The binder covered a stretch of β-sheet and its bordering loops on a VOC domain-containing protein from Micromonospora, a surface that mixes aromatic and aliphatic side chains with polar and charged ones. All structures and effects described here were obtained by computation, not by experiment.

Target sequence: MTISNAVTWFEIGTERPDEAQRFYGDLFGWRFTEEGTGETSYRTTEGAGAGIGGAIRGTAGTGPNYAIFYVQVTDVAETCRRAEAAGGKVVVPVKTNPNGLTLAHLLDPAGNHVGVFAPPPAGA

Starting binder sequence: PPPISREEFLRRYNDRQTQLTALFMLLHLLRRQGIDPGVADEVRELMRIFSYAPESYPEDPSVDFDAYERAFERLLRRIARRIRRAERRRR

Co-folded model of the target and the binder:
Amino acid sequence: MTISNAVTWFEIGTERPDEAQRFYGDLFGWRFTEEGTGETSYRTTEGAGAGIGGAIRGTAGTGPNYAIFYVQVTDVAETCRRAEAAGGKVVVPVKTNPNGLTLAHLLDPAGNHVGVFAPPPAGA
Amino acid sequence: PPPISREEFLRRYNDRQTQLTALFMLLHLLRRQGIDPGVADEVRELMRIFSYAPESYPEDPSVDFDAYERAFERLLRRIARRIRRAERRRR
């Protein structure tokens, strides 16, 4: 049984991922697994073990810094259409990754940044 | 092949970072379902291949997107076999 419409992941996008890792590690005791080296690093954490995990993602200057959560949904494209009809805006359009996972980024009507994703479809 | 523009480089780099997000989200979902795809070595290889400082482009244009693509495709095939196996057991 999967749970739809739950927050299941977070992502901190930053141009200074080493500094972010130190900040969150020192402030909250989060431990990170460094995936790769240097500026390509995607650092994952279970937080303080509270039930969702997340990552620090290096942005390499390709946009503003952000701290978002991802809502797991069943259909990202439909969620994006509904979000726009409800006064939101799609700012990273639906992307289906080679593993079949889809994701997008939205702004709510007040401009708050949120991620959405869907796991690969069953039977894919 | 000719060097790509910094703008095109950043698009391709960001696409790969998005693929890493999707990979680790998928691995997280599988772990919560009790499915271990057994790909830790392949993930380490993938991260070594794409270990490149984006600030060094274009001064150091040595990034190998093709090696990354090949490694990522191998990793995805292994994960897909484990997902299909798990789905059959749940039906």

The 91-residue minibinder had three helices, and helix 1 made most of the initial contacts. Each mutant was built from, and compared with, the template, meaning the best design up to that point.

Predicted binding after substitution of tyrosine 13 to lysine, leucine 20 to methionine and leucine 29 to phenylalanine, all in helix 1, was weaker. Tyr13 had rested against target Thr40 and Ala60, Leu20 against target Tyr42, and Leu29 against target Phe117 and Pro119. The mutant could not be placed reliably, so its contacts were unknown, and the starting design remained the template.

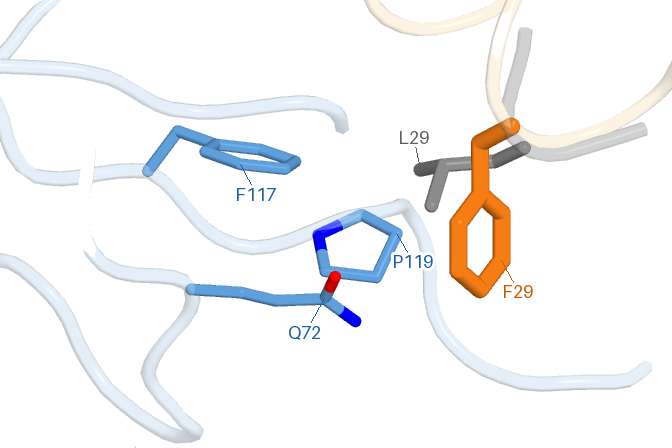
Leucine 29 to phenylalanine, with the old side chain in gray, the new one in orange and target Gln72, Phe117 and Pro119 in blue. Here and below, any dashes link polar atoms that lie close in one sampled model; some don't hold up in repeat predictions, and the text doesn't count them.

As long as glutamine 19 to glutamate and alanine 22 to phenylalanine were included, the binder was expected to underperform the template. In helix 1, Gln19 had touched target Pro98, while Ala22 had fitted against target Asn97 and Leu101 and made a backbone hydrogen bond with Asn99. No dependable complex emerged, possibly because a phenyl ring was too large for the space around the alanine.

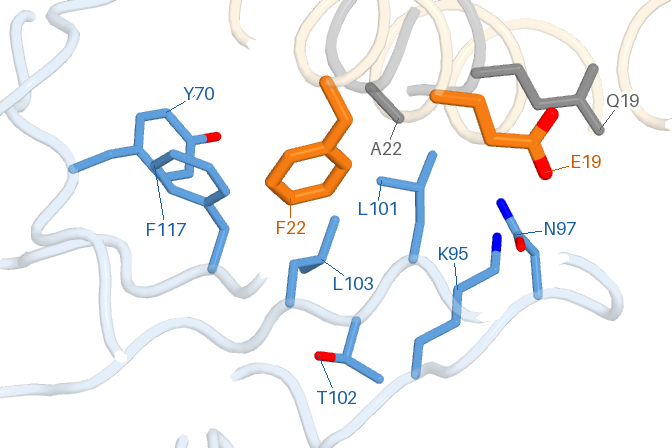
Alanine 22 to phenylalanine and glutamine 19 to glutamate, near target Lys95, Asn97, Leu101 and Leu103.

Checked in silico, serine 51 to alanine with leucine 76 to glutamine looked like an upgrade in predicted binding, and this mutant became the template. Position 51, in helix 2, stayed marginally in contact with target Thr40. In helix 3, Gln76 kept the leucine's contact with target Pro98 but not with Asn99, which binder Ala80 now met. Binder Arg32 gained a hydrogen bond to the backbone of target Gly51. An amide may have suited this partly polar loop, although the local contacts did not explain the gain.

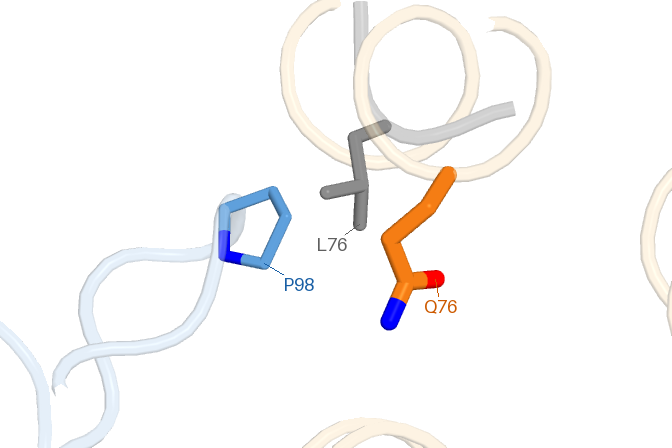
Leucine 76 to glutamine beside target Pro98, with the old binder laid onto the new pose.

Computed binding after leucine 10 to phenylalanine, alanine 22 to leucine and leucine 26 to isoleucine was far weaker. Leu10 had only grazed target Thr62, whereas Ala22 and Leu26, further along helix 1, had lain closely against the region around target Asn99. The mutant gave no trustworthy pose. Crowding at position 22 was again plausible but was not isolated.

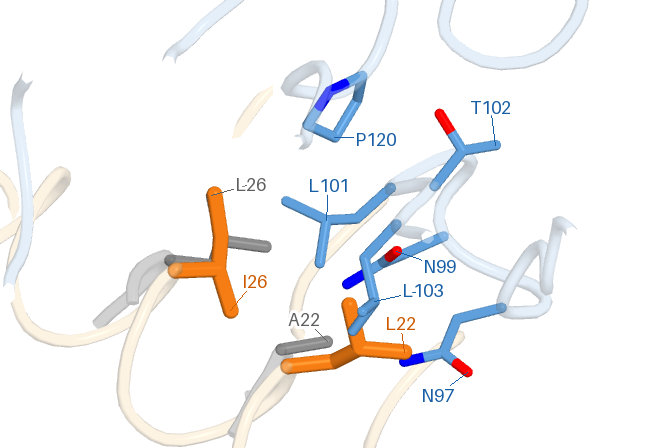
Alanine 22 to leucine and leucine 26 to isoleucine, near target Asn97, Asn99, Leu101 and Pro120.

With phenylalanine 24 to methionine and phenylalanine 50 to leucine included, the binder was predicted to fall short of the template. Phe24 in helix 1 had covered target Glu35, Tyr42 and Thr44, and Phe50 in helix 2 had met target Thr40. Removing these broad rings may have cost packing surface, but the mutant's placement was too uncertain to tell.

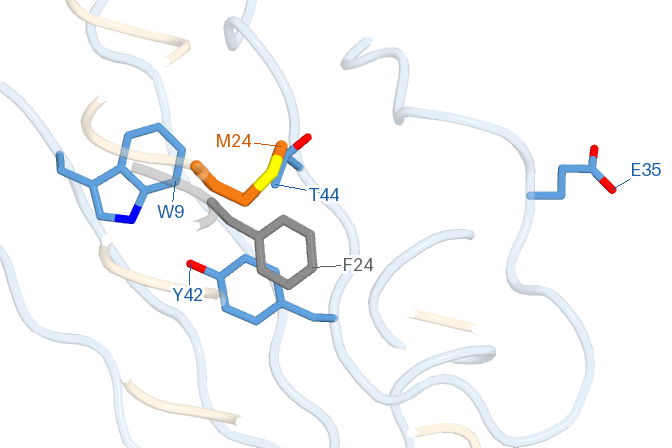
Phenylalanine 24 to methionine, with target Trp9, Glu35, Tyr42 and Thr44.

When modelled, phenylalanine 24 to leucine with methionine 25 to leucine looked like a downgrade. Leu24 retained target Tyr42 and Thr44 but lost Glu35, and Leu25 retained target Trp9, Tyr70 and Phe117 but lost Leu101. The shorter side chains apparently covered less of the sheet, though their separate effects were unknown.

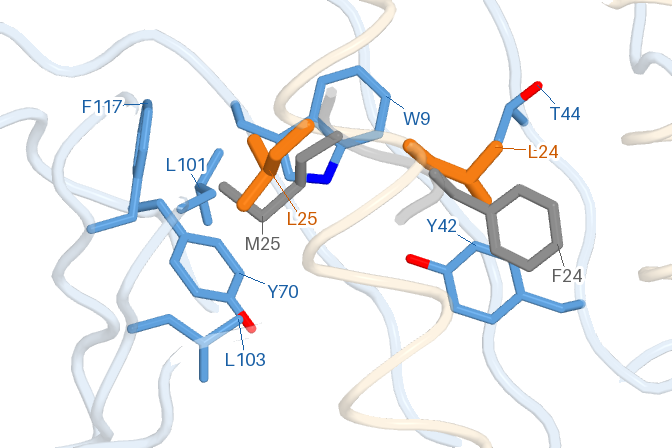
Methionine 25 to leucine and phenylalanine 24 to leucine, near target Trp9, Tyr42, Tyr70 and Phe117.

Predicted binding after threonine 18 to aspartate and arginine 91 to glutamine was stronger, and both were carried forward. In helix 1, Thr18 had leaned on target Leu103, whereas Asp18 formed a salt bridge with target Arg57. The C-terminal Gln91 merely brushed target Ala122 and Gly123, where the arginine had held no lasting contact. Charge pairing at position 18 was therefore the likelier explanation.

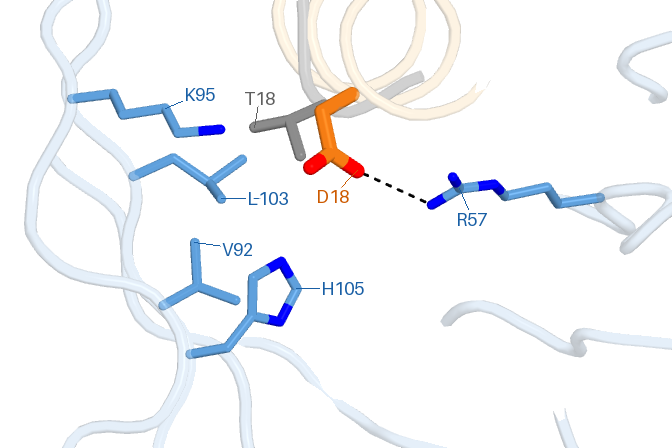
Threonine 18 to aspartate, among target Arg57, Lys95, Leu103 and His105.

As long as alanine 22 to serine and proline 54 to histidine were included, the binder was expected to outbind the template, which it replaced. Ser22 preserved the packing against target Asn97 and Leu101 and hydrogen-bonded to Asn97 and Asn99, suggesting that a small hydroxyl suited these amides. In helix 2, His54 kept the proline's contact with target Thr40 and added packing and a backbone hydrogen bond at target Ala60. Either substitution could have helped.

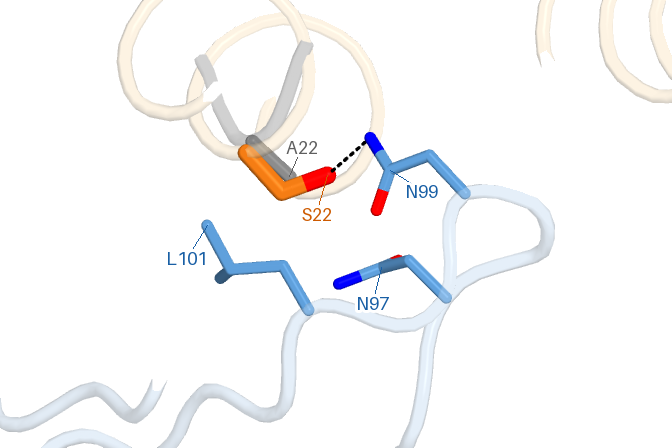
Alanine 22 to serine, with target Asn97, Asn99 and Leu101.

Checked in silico, arginine 6 to lysine with threonine 21 to valine, both in helix 1, looked like a large downgrade. Arg6 had scarcely reached target Gly61, and Lys6 held no contact. Thr21 had hydrogen-bonded to target Glu11 and touched Tyr70, whereas Val21 simply lay against target Tyr42. Valine resembles threonine in shape but lacks the hydroxyl, so the target carboxylate was probably deprived of a useful partner.

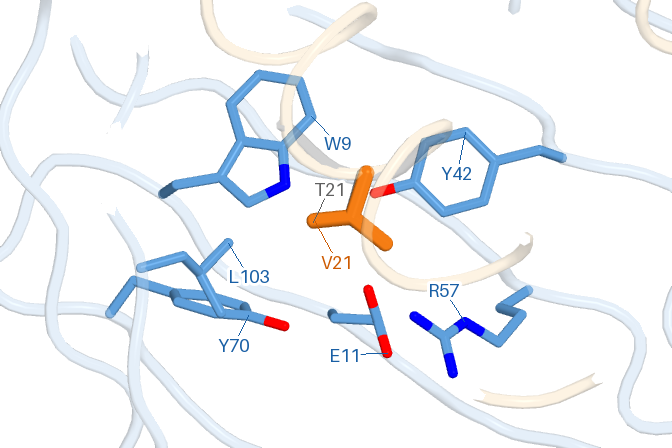
Threonine 21 to valine, near target Glu11, Tyr42, Arg57 and Tyr70.

Modelled binding after aspartate 18 to threonine and glutamate 73 to glutamine was weaker. In this template Asp18 touched target Leu103 and hydrogen-bonded to His105, and threonine kept only the former contact. Gln73 in helix 3 lost a faint contact with target Pro98. This reversal strengthened the case for aspartate at position 18, although a second substitution again accompanied it.

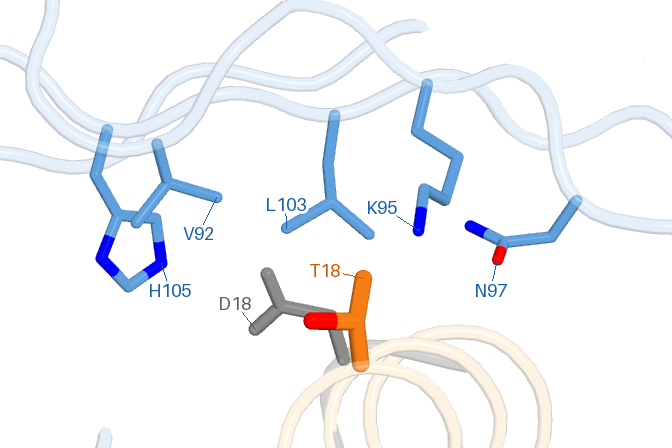
Aspartate 18 to threonine, near target Lys95, Leu103 and His105.

With methionine 25 to phenylalanine and alanine 51 to leucine included, the binder was predicted to underperform the template by a wide margin. Phe25 exchanged target Tyr70 for Thr8 while retaining Trp9, Leu101 and Phe117, and Leu51 reached target Gly36. Binder Asp18 traded target Leu103 and His105 for salt bridges with Arg57 and Lys95. The added bulk may have disturbed how the helices sat on the sheet.

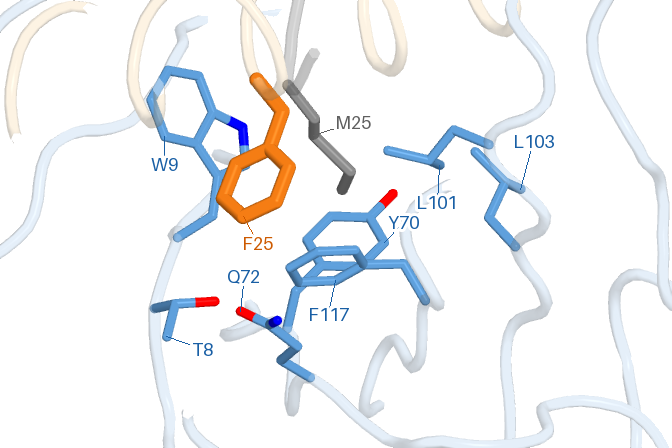
Methionine 25 to phenylalanine, among target Thr8, Trp9, Tyr70 and Phe117.

When modelled, methionine 25 to isoleucine, leucine 29 to alanine and phenylalanine 72 to leucine looked like an upgrade, and all entered the template. Ile25 held target Trp9, Tyr70 and Phe117 but not Leu101. Ala29 settled against target Phe117, which the leucine had only skimmed, while position 72 in helix 3 stayed off the interface. Binder Phe24 gained target Trp9, so smaller side chains may have let helix 1 sit closer. Leu25 had earlier contacted the same residues as Ile25, so those contacts alone did not explain the gain.

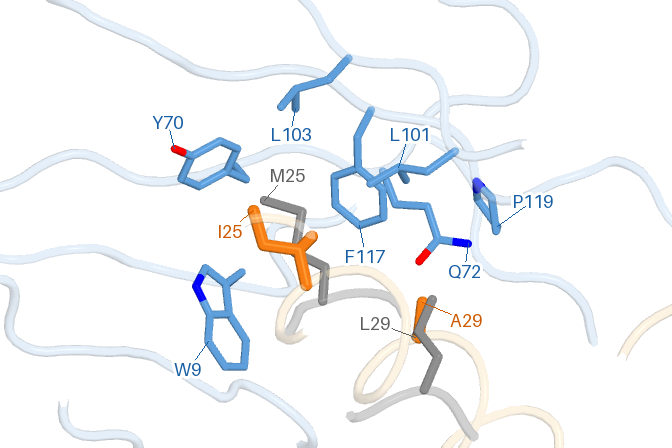
Methionine 25 to isoleucine and leucine 29 to alanine, near target Trp9, Tyr70, Phe117 and Pro119.

Predicted binding after leucine 26 to arginine and phenylalanine 50 to isoleucine was weaker. Leu26 had nestled against target Asn99, Leu101 and Pro119. Arg26 swapped Pro119 for Pro120 and hydrogen-bonded to the Asn99 backbone, but the pose shifted, parting binder Ser22 from its bond to target Asn97 and binder Ile25 from target Tyr70. Position 50 had no stable contact in either form. A long, charged side chain perhaps fitted this largely nonpolar patch poorly.

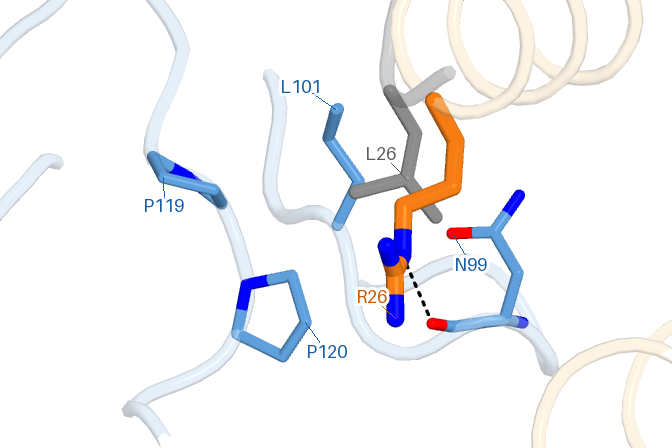
Leucine 26 to arginine, with target Asn99, Leu101, Pro119 and Pro120.

As long as leucine 46 to valine and glutamate 73 to aspartate were included, the binder was expected to fall far below the template. Neither original residue had consistently engaged the target, and of the replacements only Asp73 grazed it, at Pro98, so direct contacts offered no explanation. Valine may have unsettled helix 2 or the binder's core, since elsewhere binder His28 lost its hydrogen bond to target Gly53 and binder Arg32 left target Ile3.

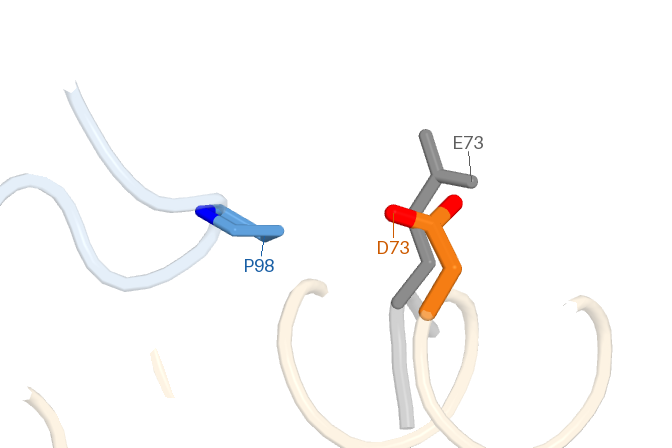
Glutamate 73 to aspartate beside target Pro98, with the old binder superimposed on the new pose.

Checked in silico, tyrosine 13 to histidine with histidine 28 to tyrosine looked like a severe downgrade. Position 13 kept its contact with target Thr40. Later in helix 1, His28 had lain on target Trp9 and hydrogen-bonded to the backbone of Thr8, Gly51 and Gly53. Tyr28 added packing against target Glu46 and Gly53 but retained only the Gly53 bond, suggesting that extra surface could not replace the compact imidazole's polar fit.

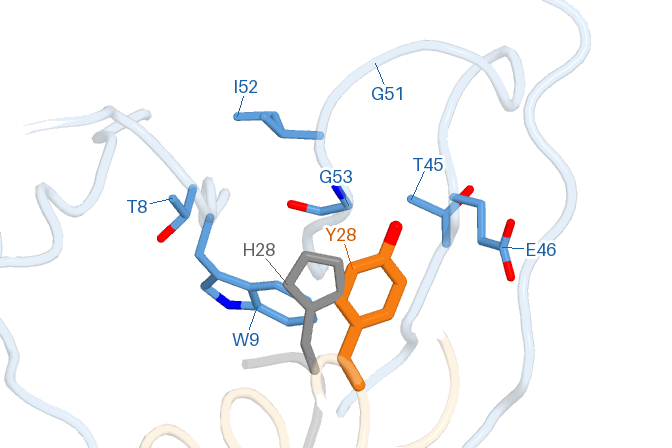
Histidine 28 to tyrosine, near target Thr8, Trp9, Glu46, Gly51 and Gly53.

Computed binding after phenylalanine 24 to histidine, glutamine 76 to leucine and alanine 80 to arginine was far weaker. His24 kept target Trp9, Tyr42 and Thr44 but lost Glu35. Gln76 had touched target Pro98 and hydrogen-bonded to Asn99, whereas Leu76 was disengaged, and Arg80 only brushed the loop on which alanine had rested. Binder Ile79 and Ile83 also lost their contacts. Both a loosened helix 3 and a more polar ring at position 24 may have contributed.

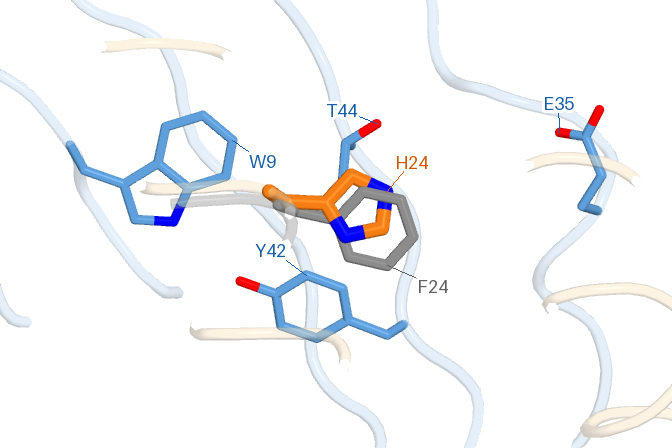
Phenylalanine 24 to histidine, with target Trp9, Glu35, Tyr42 and Thr44.

The best design overall carried Asp18, Ser22, Ile25, Ala29, Ala51, His54, Leu72, Gln76 and Gln91. It was predicted to bind far better than the starting design, with a confidently modelled interface.

Final binder sequence: PPPISREEFLRRYNDRQDQLTSLFILLHALRRQGIDPGVADEVRELMRIFAYAHESYPEDPSVDFDAYERALERLQRRIARRIRRAERRRQ

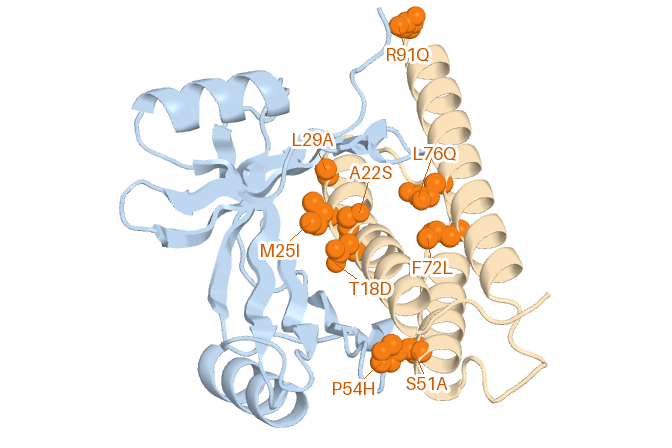
The whole final complex, with the target in pale blue, the binder in pale orange and the substituted side chains as orange spheres.

The predictions favored a binder whose helix 1 laid hydrophobic side chains across the sheet: Phe24 on target Trp9 and Tyr42, Ile25 on target Tyr70 and Phe117, Leu26 on target Leu101 and a small Ala29 on target Phe117. Around these they favored closely fitted polar groups, namely a carboxylate at 18 near target Arg57, a hydroxyl at 21 near target Glu11, a small residue such as serine at 22 beside target Asn97, and histidine at 28 against the target backbone. In helix 3, Gln76 and a small Ala80 suited the loop at target Pro98 and Asn99. The predictions disfavored mutants with bulk at 22, phenylalanine at 25 or 29, arginine at 26 or 80, or replacements of Thr21, Phe24 or His28, and even changes outside the interface could be costly. Because substitutions were always made in groups, each single-position preference remained an inference.